Interviewer: What is the target, and where is the site?

Designer: It is an (S)-ureidoglycine aminohydrolase cupin domain-containing protein from Pseudomonadota. The site is mostly strands and loops, mixing hydrophobic patches with charged side chains.

Interviewer: The target sequence is: MQPIHFKLEGDAQFGEAKPLGKPVGVPIAQARLALNEEVPQADIGFWECTVGSFEREIMQAEYSYFLKGAGRFTPVGGETIEFKAGDSMYFSANTHGVWEVDEPVCKTYVIFKDSAQ

The starting antibody Fv is: VH: EVQLVQSGAEVKKPGASVKVSCKASGYTFKRDYIHWVRQAPGQGLEWIGGIRISGGTTKYRQKFQGRVTMTADTSTSTVYMELSSLRSEDTAVYYCARQLVIGSPSSSGGGFDVWGQGTLVTVSS VL: DVQVTQSPSSLSASVGDRVTITCRSSQSNRGGGRRVKISWYLHKPGKAPQLLIYEDVIRDSGVPDRFSGSGSGTDFTLTISSLQPEDFATYYCMQNYRLLQTFGQGTKVEIK

This is the structural model for those sequences.
């Protein structure tokens, strides 16, 4: 079984940037994805996001490692979590909260698929 | 410029099959979904199904399950929809449309932001 | 299965009128459960549909600011603040629930 080799080399590997979630003020953060591979249990790839704040519902469980950037995530009913490059985070499925991106983010992710349709 | 260009109009007999192509240009053909939507004369828009370009995962509206097949050829940036066992009520304009996936791939709320020009399929006895 | 009810089915309006179209989902935004997203489209005969609003409230690039989306729970609204001649068309909401997409039946906006 051949491993999948993820090699992030530059901007050309990223798709189109668009807002996601519900923007909170200005500037309006833009997000884009690169090198996503769908495997049986997960989606794996890279996510970039520009400076801005937005409400976001994280529908599926996710593990992420931050390659670049800094900011905060505040889950509904929970405490604000500050993050920076070198950190990782795990989000349970259906986590709703507010992202505040202070420095442009690049993270690699594993988004776990729901085994039931 | 991002574009979806569809194959030309088709005239078919009941019981036949039709295969409509949708060629993407002007963007990287990656995680996006391509969806197929039709409109029969005097009717509203009806979603048929979609295909995720990466990995080829498909989802069809239950009503079409067993009659529709969607495929993608990433080397040509082309998606195909084949509808079999055609009936007169399948007469419609068929559109392909792109759904850009940005956040959560399996639960994207992205809209269909780019549409093909439409393909008229006429099924007549 | 997921159902989407759009109202009204048609309306007559004049240029300059404020128009409101609603879309109701049978699938609620349950706390901690799956959440639906709504997008809105404009469709004229002989042309492809055009995206206006996605993720309930986000106006697509190049869409005039007279179009706005709102919603809470199962009820979602498209508002056209001041109707223009090019806005006479049929409007559709579309619900995304997981990978399933469901269109409302449409609202035809006709000149009075």
């Amino acid at each position: 079984m051949q491993p999948i080799h993820f090699k992030l080399e530059g901007d050309a590997q990223f798709g189109e940037a668009k807002p996601l979630g519900k923007p909170v003020g200005v500037p309006i953060a833009q997000a884009r994805l690169a090198l996503n591979e769908e495997v049986p249990q997960a989606d794996i790839g890279f996510w970039e996001c520009t400076v801005g704040s937005f409400e976001r519902e994280i529908m599926q469980a996710e593990y992420s490692y931050f390659l670049k950037g800094a900011g905060r995530f505040t889950p509904v009913g929970g405490e604000t979590i500050e993050f920076k490059a070198g950190d990782s985070m795990y989000f349970s499925a259906n986590t709703h909260g507010v992202w505040e991106v202070d420095e442009p983010v690049c993270k690699t992710y594993v988004i776990f698929k729901d085994s039931a349709q | 410029e991002v574009q979806l260009v569809q194959s030309g109009a088709e005239v078919k007999k009941p019981g036949a099959s039709v295969k409509v192509s949708c060629k993407a240009s002007g963007y990287t053909f990656k995680r996006d979904y391509i969806h197929w939507v039709r409109q029969a004369p005097g009717q509203g828009l009806e979603w048929i199904g979609g295909i995720r370009i990466s990995g080829g995962t498909t989802k069809y509206r239950q009503k079409f399950q067993g009659r529709v097949t969607m495929t993608a050829d990433t080397s040509t940036s082309t998606v195909y929809m084949e509808l079999s066992s055609l009936r007169s009520e399948d007469t419609a304009v068929y559109y392909c449309a792109r759904q850009l996936v940005i956040g959560s791939p399996s639960s994207s709320g992205g809209g269909f932001d780019v549409w093909g020009q439409g393909t008229l399929v006429t099924v007549s006895s | 299965d997921v159902q989407v009810t759009q109202s009204p089915s048609s309306l007559s309006a004049s240029v300059g009128d404020r128009v409101t179209i609603t879309c109701r989902s049978s699938q609620s935004n349950r706390g901690g459960g799956r959440r639906v997203k709504i997008s809105w489209y404009l469709h004229k005969p002989g042309k492809a549909p055009q995206l206006l609003i996605y993720e309930d409230v986000i106006r697509d690039s190049g869409v005039p600011d007279r179009f706005s989306g709102s919603g809470s729970g199962t009820d979602f609204t498209l508002t056209i603040s001041s109707l223009q001649p090019e806005d006479f068309a049929t409007y559709y909401c579309m619900q995304n629930y997981r990978l399933l997409q469901t269109f409302g039946q449409g609202t035809k906006v006709e000149i009075k």

Designer: H: and L: mark the binder's heavy and light chains, each numbered sequentially, and target residues have no prefix. All structures and binding changes here are computed rather than measured. Each design is built on the best so far, called the reference.

Interviewer: Should I expect H:Ser107 to Phe, L:Gly33 to Tyr and L:Arg98 to Tyr to change binding?

Designer: Yes, for the better, by prediction, so this becomes the reference. In CDR-H3, H:Phe107 rests against Met59, which serine only grazed. L:Tyr33 makes little contact, and L:Tyr98 gives up a salt bridge to Asp114. Covering the hydrophobic methionine may drive the gain, though no swap is isolated.

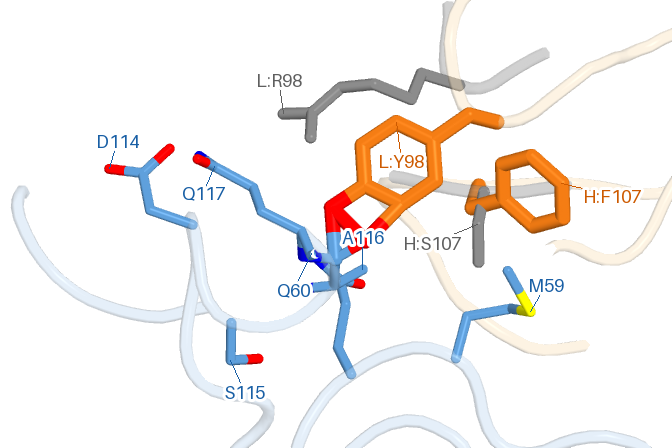
L:Arg98 to Tyr and H:Ser107 to Phe near Met59 and Asp114, with old side chains gray, new ones orange and target residues blue. Throughout, dashed lines are the polar contacts of just the one model drawn; only those that persist from model to model count as bonds in the text.

Interviewer: How do H:Gly103 to Phe, H:Ser104 to Gln and H:Asp113 to Asn affect the favourability of binding?

Designer: It goes down sharply in the model, and the reference stays. No reliable pose emerges, so the clues are the old CDR-H3 contacts. H:Gly103 lies by Leu33, Trp47 and Arg56, where a ring may not fit. H:Ser104 hydrogen-bonds to Gln60, and H:Asp113 pairs with Lys18 through a charge that asparagine lacks.

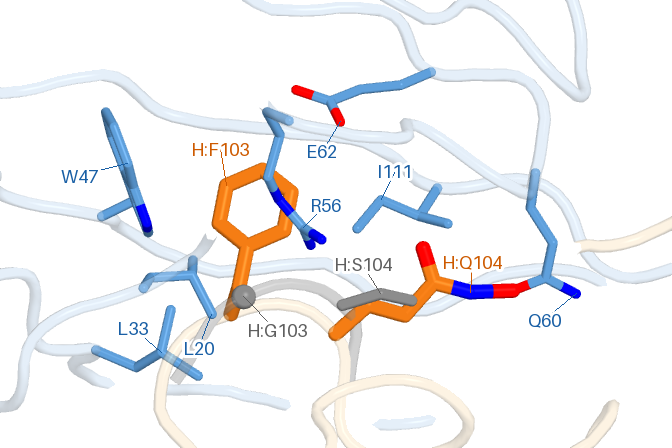
H:Gly103 to Phe and H:Ser104 to Gln, with Trp47, Arg56 and Gln60.

Interviewer: Do H:Arg31 to His, H:Ser104 to Thr and L:Asp56 to Ser raise binding?

Designer: They don't; predicted binding is flat, and none is kept. In CDR-H1, histidine adds hydrogen bonds to the Leu35 and Asn36 backbone. Threonine bonds to Arg56 instead of Gln60 and touches Ile111, while L:Ser56 loses a faint contact with Lys22. The added contacts bring no net benefit.

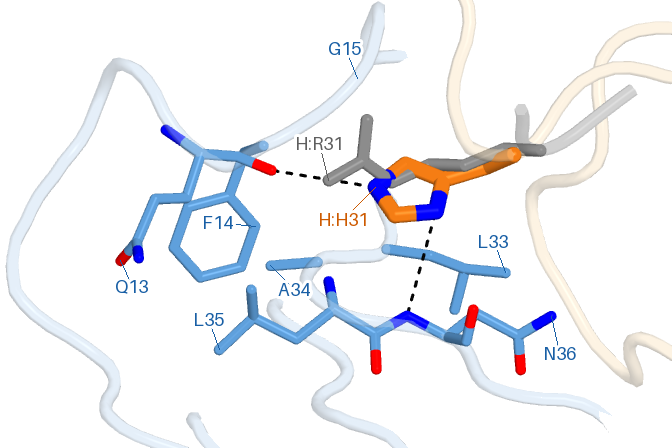
H:Arg31 to His, with Gln13, Leu35 and Asn36.

Interviewer: How would you categorise L:Ile58 to Phe with L:Tyr98 to Arg?

Designer: Affinity-neutral, as modelled, so the reference stands. In CDR-L2, phenylalanine covers Pro19, Leu20 and Pro23 just as isoleucine does. The returning arginine lies against Met59 without regaining its salt bridge to Asp114.

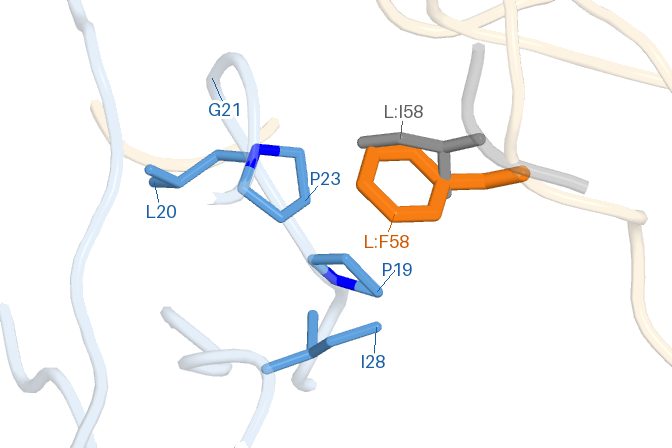
L:Ile58 to Phe, with Pro19, Leu20 and Pro23.

Interviewer: Does binding rise after H:Ile102 to Gln, L:Glu55 to Phe and L:Tyr98 to Phe?

Designer: Yes, predicted binding rises, and this is the new reference. H:Gln102 trades packing against Lys18 and Leu20 for a hydrogen bond to the Glu16 backbone, plausibly a good use of an amide. L:Phe55 loses a hydrogen bond to Gly21 but lies against it and Leu20, and L:Phe98 settles on Met59 and Gln117. The pose also shifts, so credit is hard to divide.

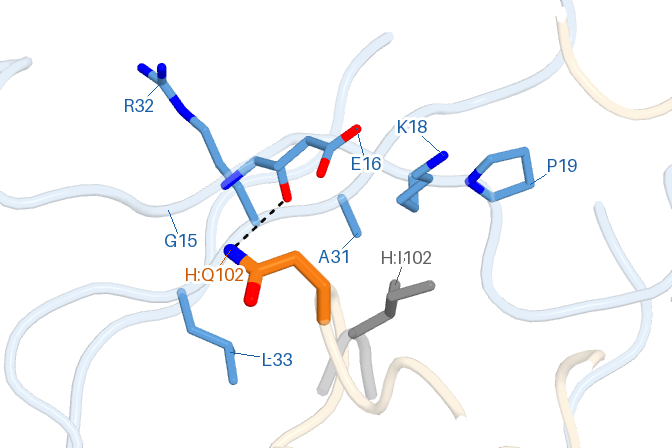
H:Ile102 to Gln, with Glu16, Lys18 and Pro19.

Interviewer: Does the design with L:Arg34 to Gly and L:Ile58 to Phe bind more tightly than the reference?

Designer: No; expected binding is far weaker, with no dependable pose, and both are dropped. L:Phe58 was tolerated earlier, so suspicion falls on the glycine. It removes the side chain that hydrogen-bonds to Asn94 and may loosen CDR-L1.

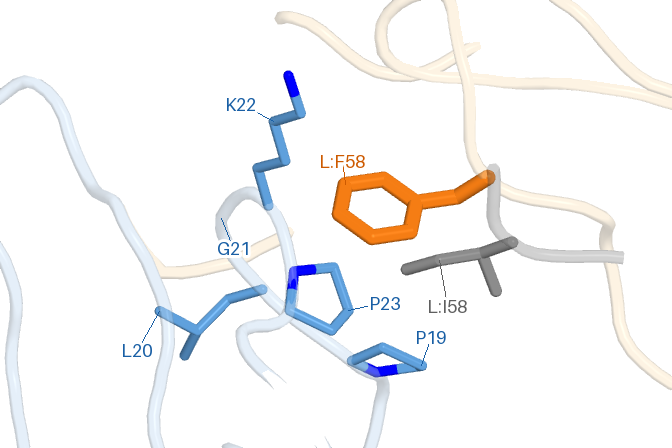
L:Ile58 to Phe beside the target loop from Pro19 to Pro23.

Interviewer: Would H:Gly103 to Trp and L:Val57 to Lys leave binding intact?

Designer: They change it greatly for the worse, by prediction, and neither is kept. The complex cannot be placed with confidence. In the reference, the H:Gly103 backbone hydrogen-bonds to Trp47, a close approach that an indole could obstruct. L:Val57 touches Lys22 and Pro23, where another lysine might be repelled.

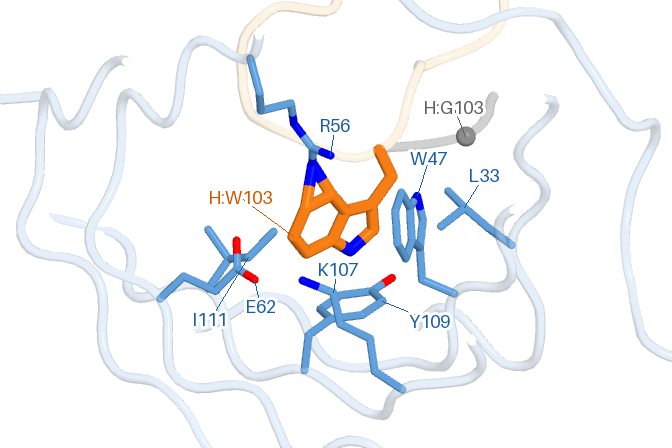
H:Gly103 to Trp, with Leu33, Trp47 and Arg56.

Interviewer: What happens to the favourability of binding with L:Tyr33 to Leu and L:Phe55 to Ile?

Designer: It goes down in the model, so the reference holds. Isoleucine still meets Leu20 and Gly21 and also reaches Lys22. Leucine only brushes His96, and neighbouring L:Arg34 loses its hydrogen bond to Asn94. That loss may matter, but the contacts offer no clear explanation.

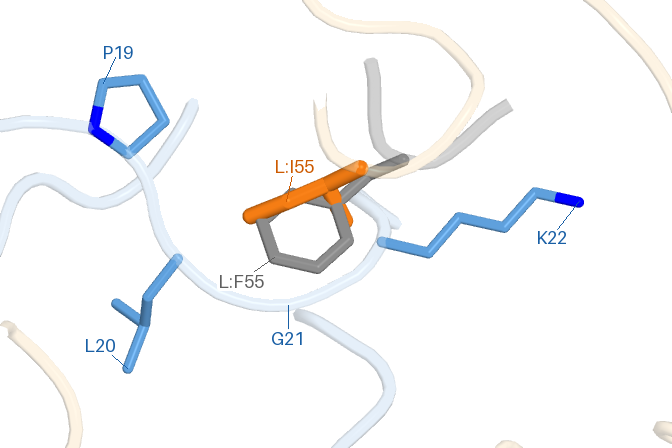
L:Phe55 to Ile, with Leu20, Gly21 and Lys22.

Interviewer: Say whether H:Arg52 to Glu, H:Gln102 to Met and H:Asp113 to Tyr raise binding.

Designer: They don't; they lower predicted binding steeply and are discarded. Without a trustworthy pose, I can only infer why. H:Arg52 in CDR-H2 forms a salt bridge with Asp43, which glutamate would tend to repel. Methionine cannot donate glutamine's hydrogen bond to Glu16, and tyrosine removes a negative charge near Lys18.

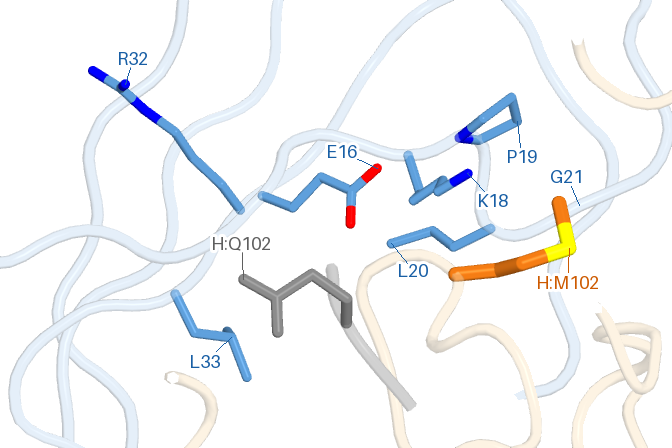
H:Gln102 to Met, laid onto the earlier design's pose, with Glu16 and Lys18.

Interviewer: Which category fits H:Gly103 to Arg, L:Tyr33 to Ser and L:Phe55 to Tyr?

Designer: Strongly affinity-reducing, as computed, and none is carried forward. Arginine reaches Leu33, Tyr109 and Ile111 but brings its positive charge close to Arg56. Repulsion or crowding there probably outweighs the new hydrogen bonds from L:Ser33 to His96 and from L:Tyr55 to Leu20.

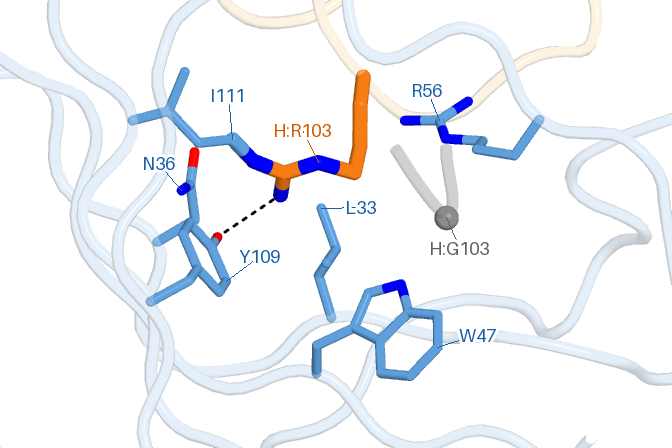
H:Gly103 to Arg near Leu33 and Arg56, with the old binder laid onto the new pose.

Interviewer: Does binding rise after H:Ser54 to Arg and H:Gly55 to Glu?

Designer: No, it stays flat in the prediction, and the reference remains. Where serine hydrogen-bonded to Glu38, arginine forms salt bridges with Glu38 and Asp43. However, H:Glu55 replaces glycine's backbone hydrogen bond to Glu38 with a like charge nearby. These CDR-H2 swaps may cancel each other at this acidic patch.

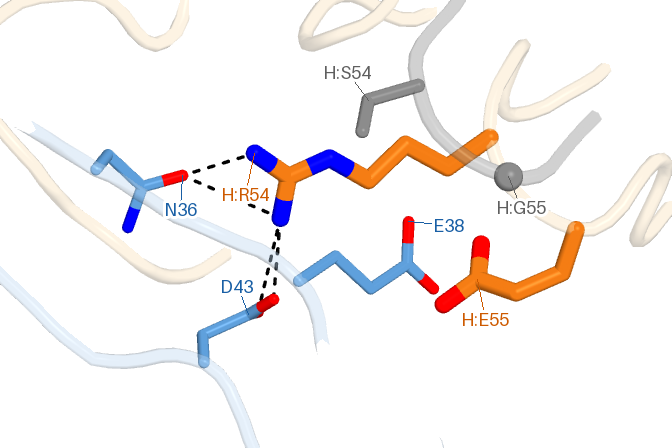
H:Ser54 to Arg and H:Gly55 to Glu, with Asn36, Glu38 and Asp43.

Interviewer: Is binding tighter with H:Leu100 to Asp, H:Pro105 to Tyr and L:Phe55 to Glu?

Designer: No; modelled binding is much weaker, no convincing pose appears, and the design is set aside. In the reference, H:Leu100 leans on Lys18, H:Pro105 on Leu33, Tyr109 and Ile111, and L:Phe55 on Leu20 and Gly21. Each swap could disturb that packing, and losing proline may also reshape CDR-H3.

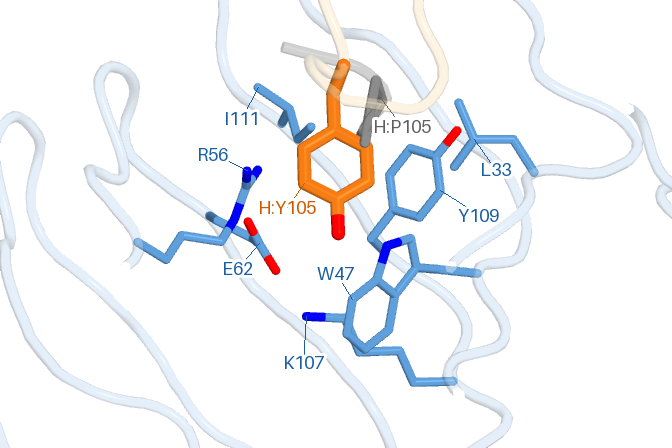
H:Pro105 to Tyr, with Leu33, Tyr109 and Ile111.

Interviewer: Should I expect a change from H:Arg52 to Tyr, H:Asp113 to Glu and L:Asp56 to Tyr?

Designer: Yes, a large predicted change for the worse, so the reference stays. The new pose is uncertain, but neutral tyrosines cannot preserve the salt bridges from H:Arg52 to Asp43 and from L:Asp56 to Lys22. H:Glu113 retains its charge, and its share of the loss is unclear.

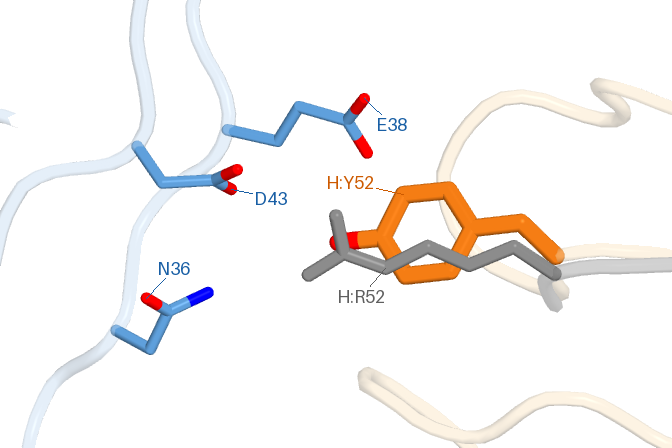
H:Arg52 to Tyr, laid onto the earlier design's pose, with Glu38 and Asp43.

Interviewer: How is favourability affected by H:Pro105 to Trp, L:Tyr33 to Gly and L:Phe55 to Glu?

Designer: It goes far down in the model, and none is kept. The pose shifts: tryptophan lies against Arg56 instead of proline's hydrophobic patch, and H:Gly103 loses its bond to Trp47. L:Glu55 leaves Leu20 to pair with Arg56, while L:Gly33 makes only glancing contacts. The bulky ring may be unseating CDR-H3.

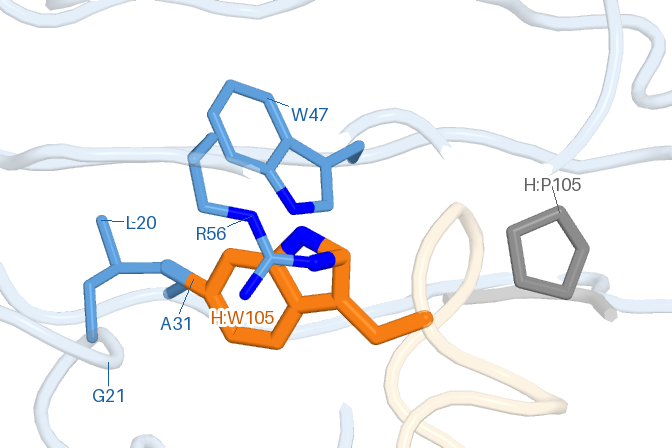
H:Pro105 to Trp near Trp47 and Arg56, with the old binder laid onto the new pose.

Interviewer: Do L:Phe55 to Glu and L:Phe98 to Arg raise binding?

Designer: They do, by prediction, and this becomes the reference. Both restore starting residues. L:Glu55 hydrogen-bonds to the Gly21 backbone while still touching Leu20, and L:Arg98 in CDR-L3 regains its salt bridge to Asp114. The pose shifts, bringing H:Thr57 to Glu38 and H:Leu100 to Glu16. This suggests that the earlier losses involving L:Glu55 depended on the accompanying swaps.

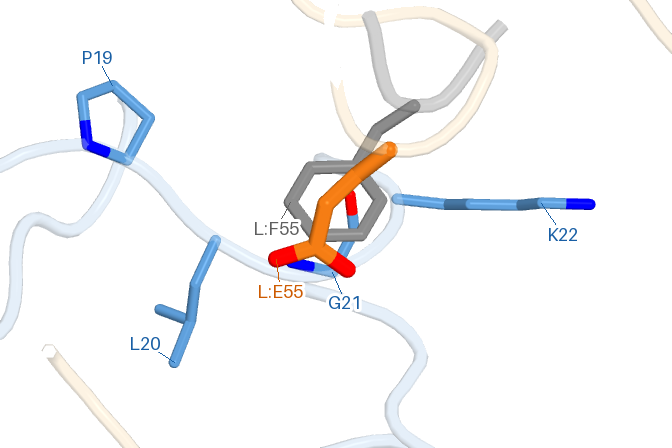
L:Phe55 to Glu, with Leu20 and Gly21.

Interviewer: How do you categorise H:Arg52 to Leu, H:Gln102 to His and L:Val57 to Ile?

Designer: Strongly affinity-reducing in the prediction, so the reference holds. Leucine forfeits the salt bridges to Glu38 and Asp43. Histidine merely skims Glu16, whereas glutamine now bonds to the Lys18 and Pro19 backbone. The pose moves, and L:Ile57 meets Pro23 rather than Lys22. The lost polar contacts seem the likeliest cause.

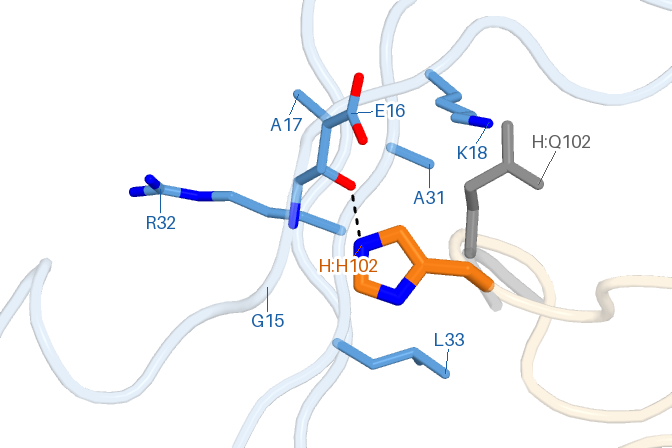
H:Gln102 to His, with Glu16, Lys18 and Ala31.

Interviewer: Does binding rise after H:Val101 to Ile, H:Asp113 to Phe and L:Arg34 to His?

Designer: No, computed binding falls a long way, and the swaps are dropped. H:Ile101 keeps valine's contact with Leu33. H:Phe113 touches Lys18 but cannot form aspartate's salt bridge, and L:His34 loses arginine's light contacts with Met59 and Asn94. The missing charge pair is a plausible cause, though not an isolated one.

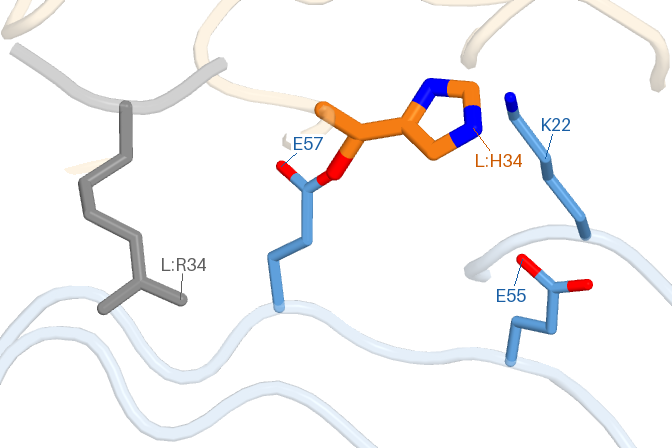
L:Arg34 to His near target Lys22, Glu55 and Glu57, with the old binder laid onto the new pose.

Interviewer: Which design is best overall?

Designer: The one that restores L:Glu55 and L:Arg98, which is predicted to bind far better than the start, with a confidently modelled interface. Its net swaps are H:Ile102 to Gln, H:Ser107 to Phe and L:Gly33 to Tyr.

Its sequence is: VH: EVQLVQSGAEVKKPGASVKVSCKASGYTFKRDYIHWVRQAPGQGLEWIGGIRISGGTTKYRQKFQGRVTMTADTSTSTVYMELSSLRSEDTAVYYCARQLVQGSPSFSGGGFDVWGQGTLVTVSS VL: DVQVTQSPSSLSASVGDRVTITCRSSQSNRGGYRRVKISWYLHKPGKAPQLLIYEDVIRDSGVPDRFSGSGSGTDFTLTISSLQPEDFATYYCMQNYRLLQTFGQGTKVEIK

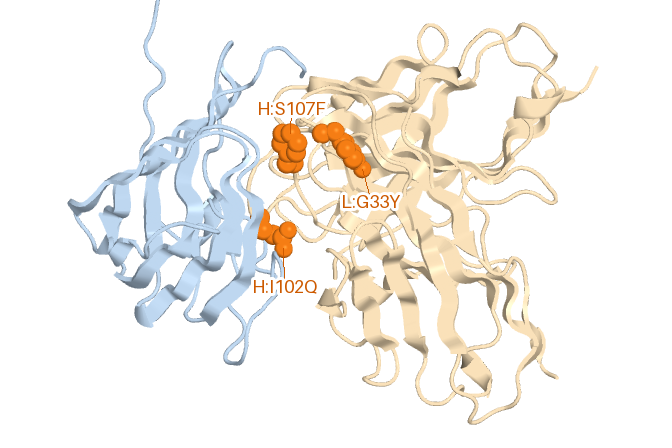
The whole final complex, target pale blue and binder pale orange, with side chains that differ from the start as orange spheres.

Interviewer: What does this target want from a binder?

Designer: The predictions favor a close-fitting CDR-H3, with an amide at H:102 for the backbone around Lys18, an aromatic ring at H:107 over Met59, and hydrophobic residues at H:100 and H:101. CDR-L2 follows the loop from Pro19 to Pro23, with L:Glu55 bonding to its backbone and nonpolar side chains at L:57 and L:58 resting against it.

They also favor complementary charges: H:Arg52 for Glu38 and Asp43, H:Arg98 for Glu16, H:Asp113 and L:Asp60 for Lys18, L:Asp56 for Lys22, L:Arg35 for Glu57, and L:Arg98 for Asp114.

They argue against bulky replacements for H:Gly103 or H:Pro105, and against replacing H:Arg52, H:Asp113 or L:Arg34. Every design making such a swap fares far worse in the model, although each carries other swaps too, so the advice for any single position remains an inference.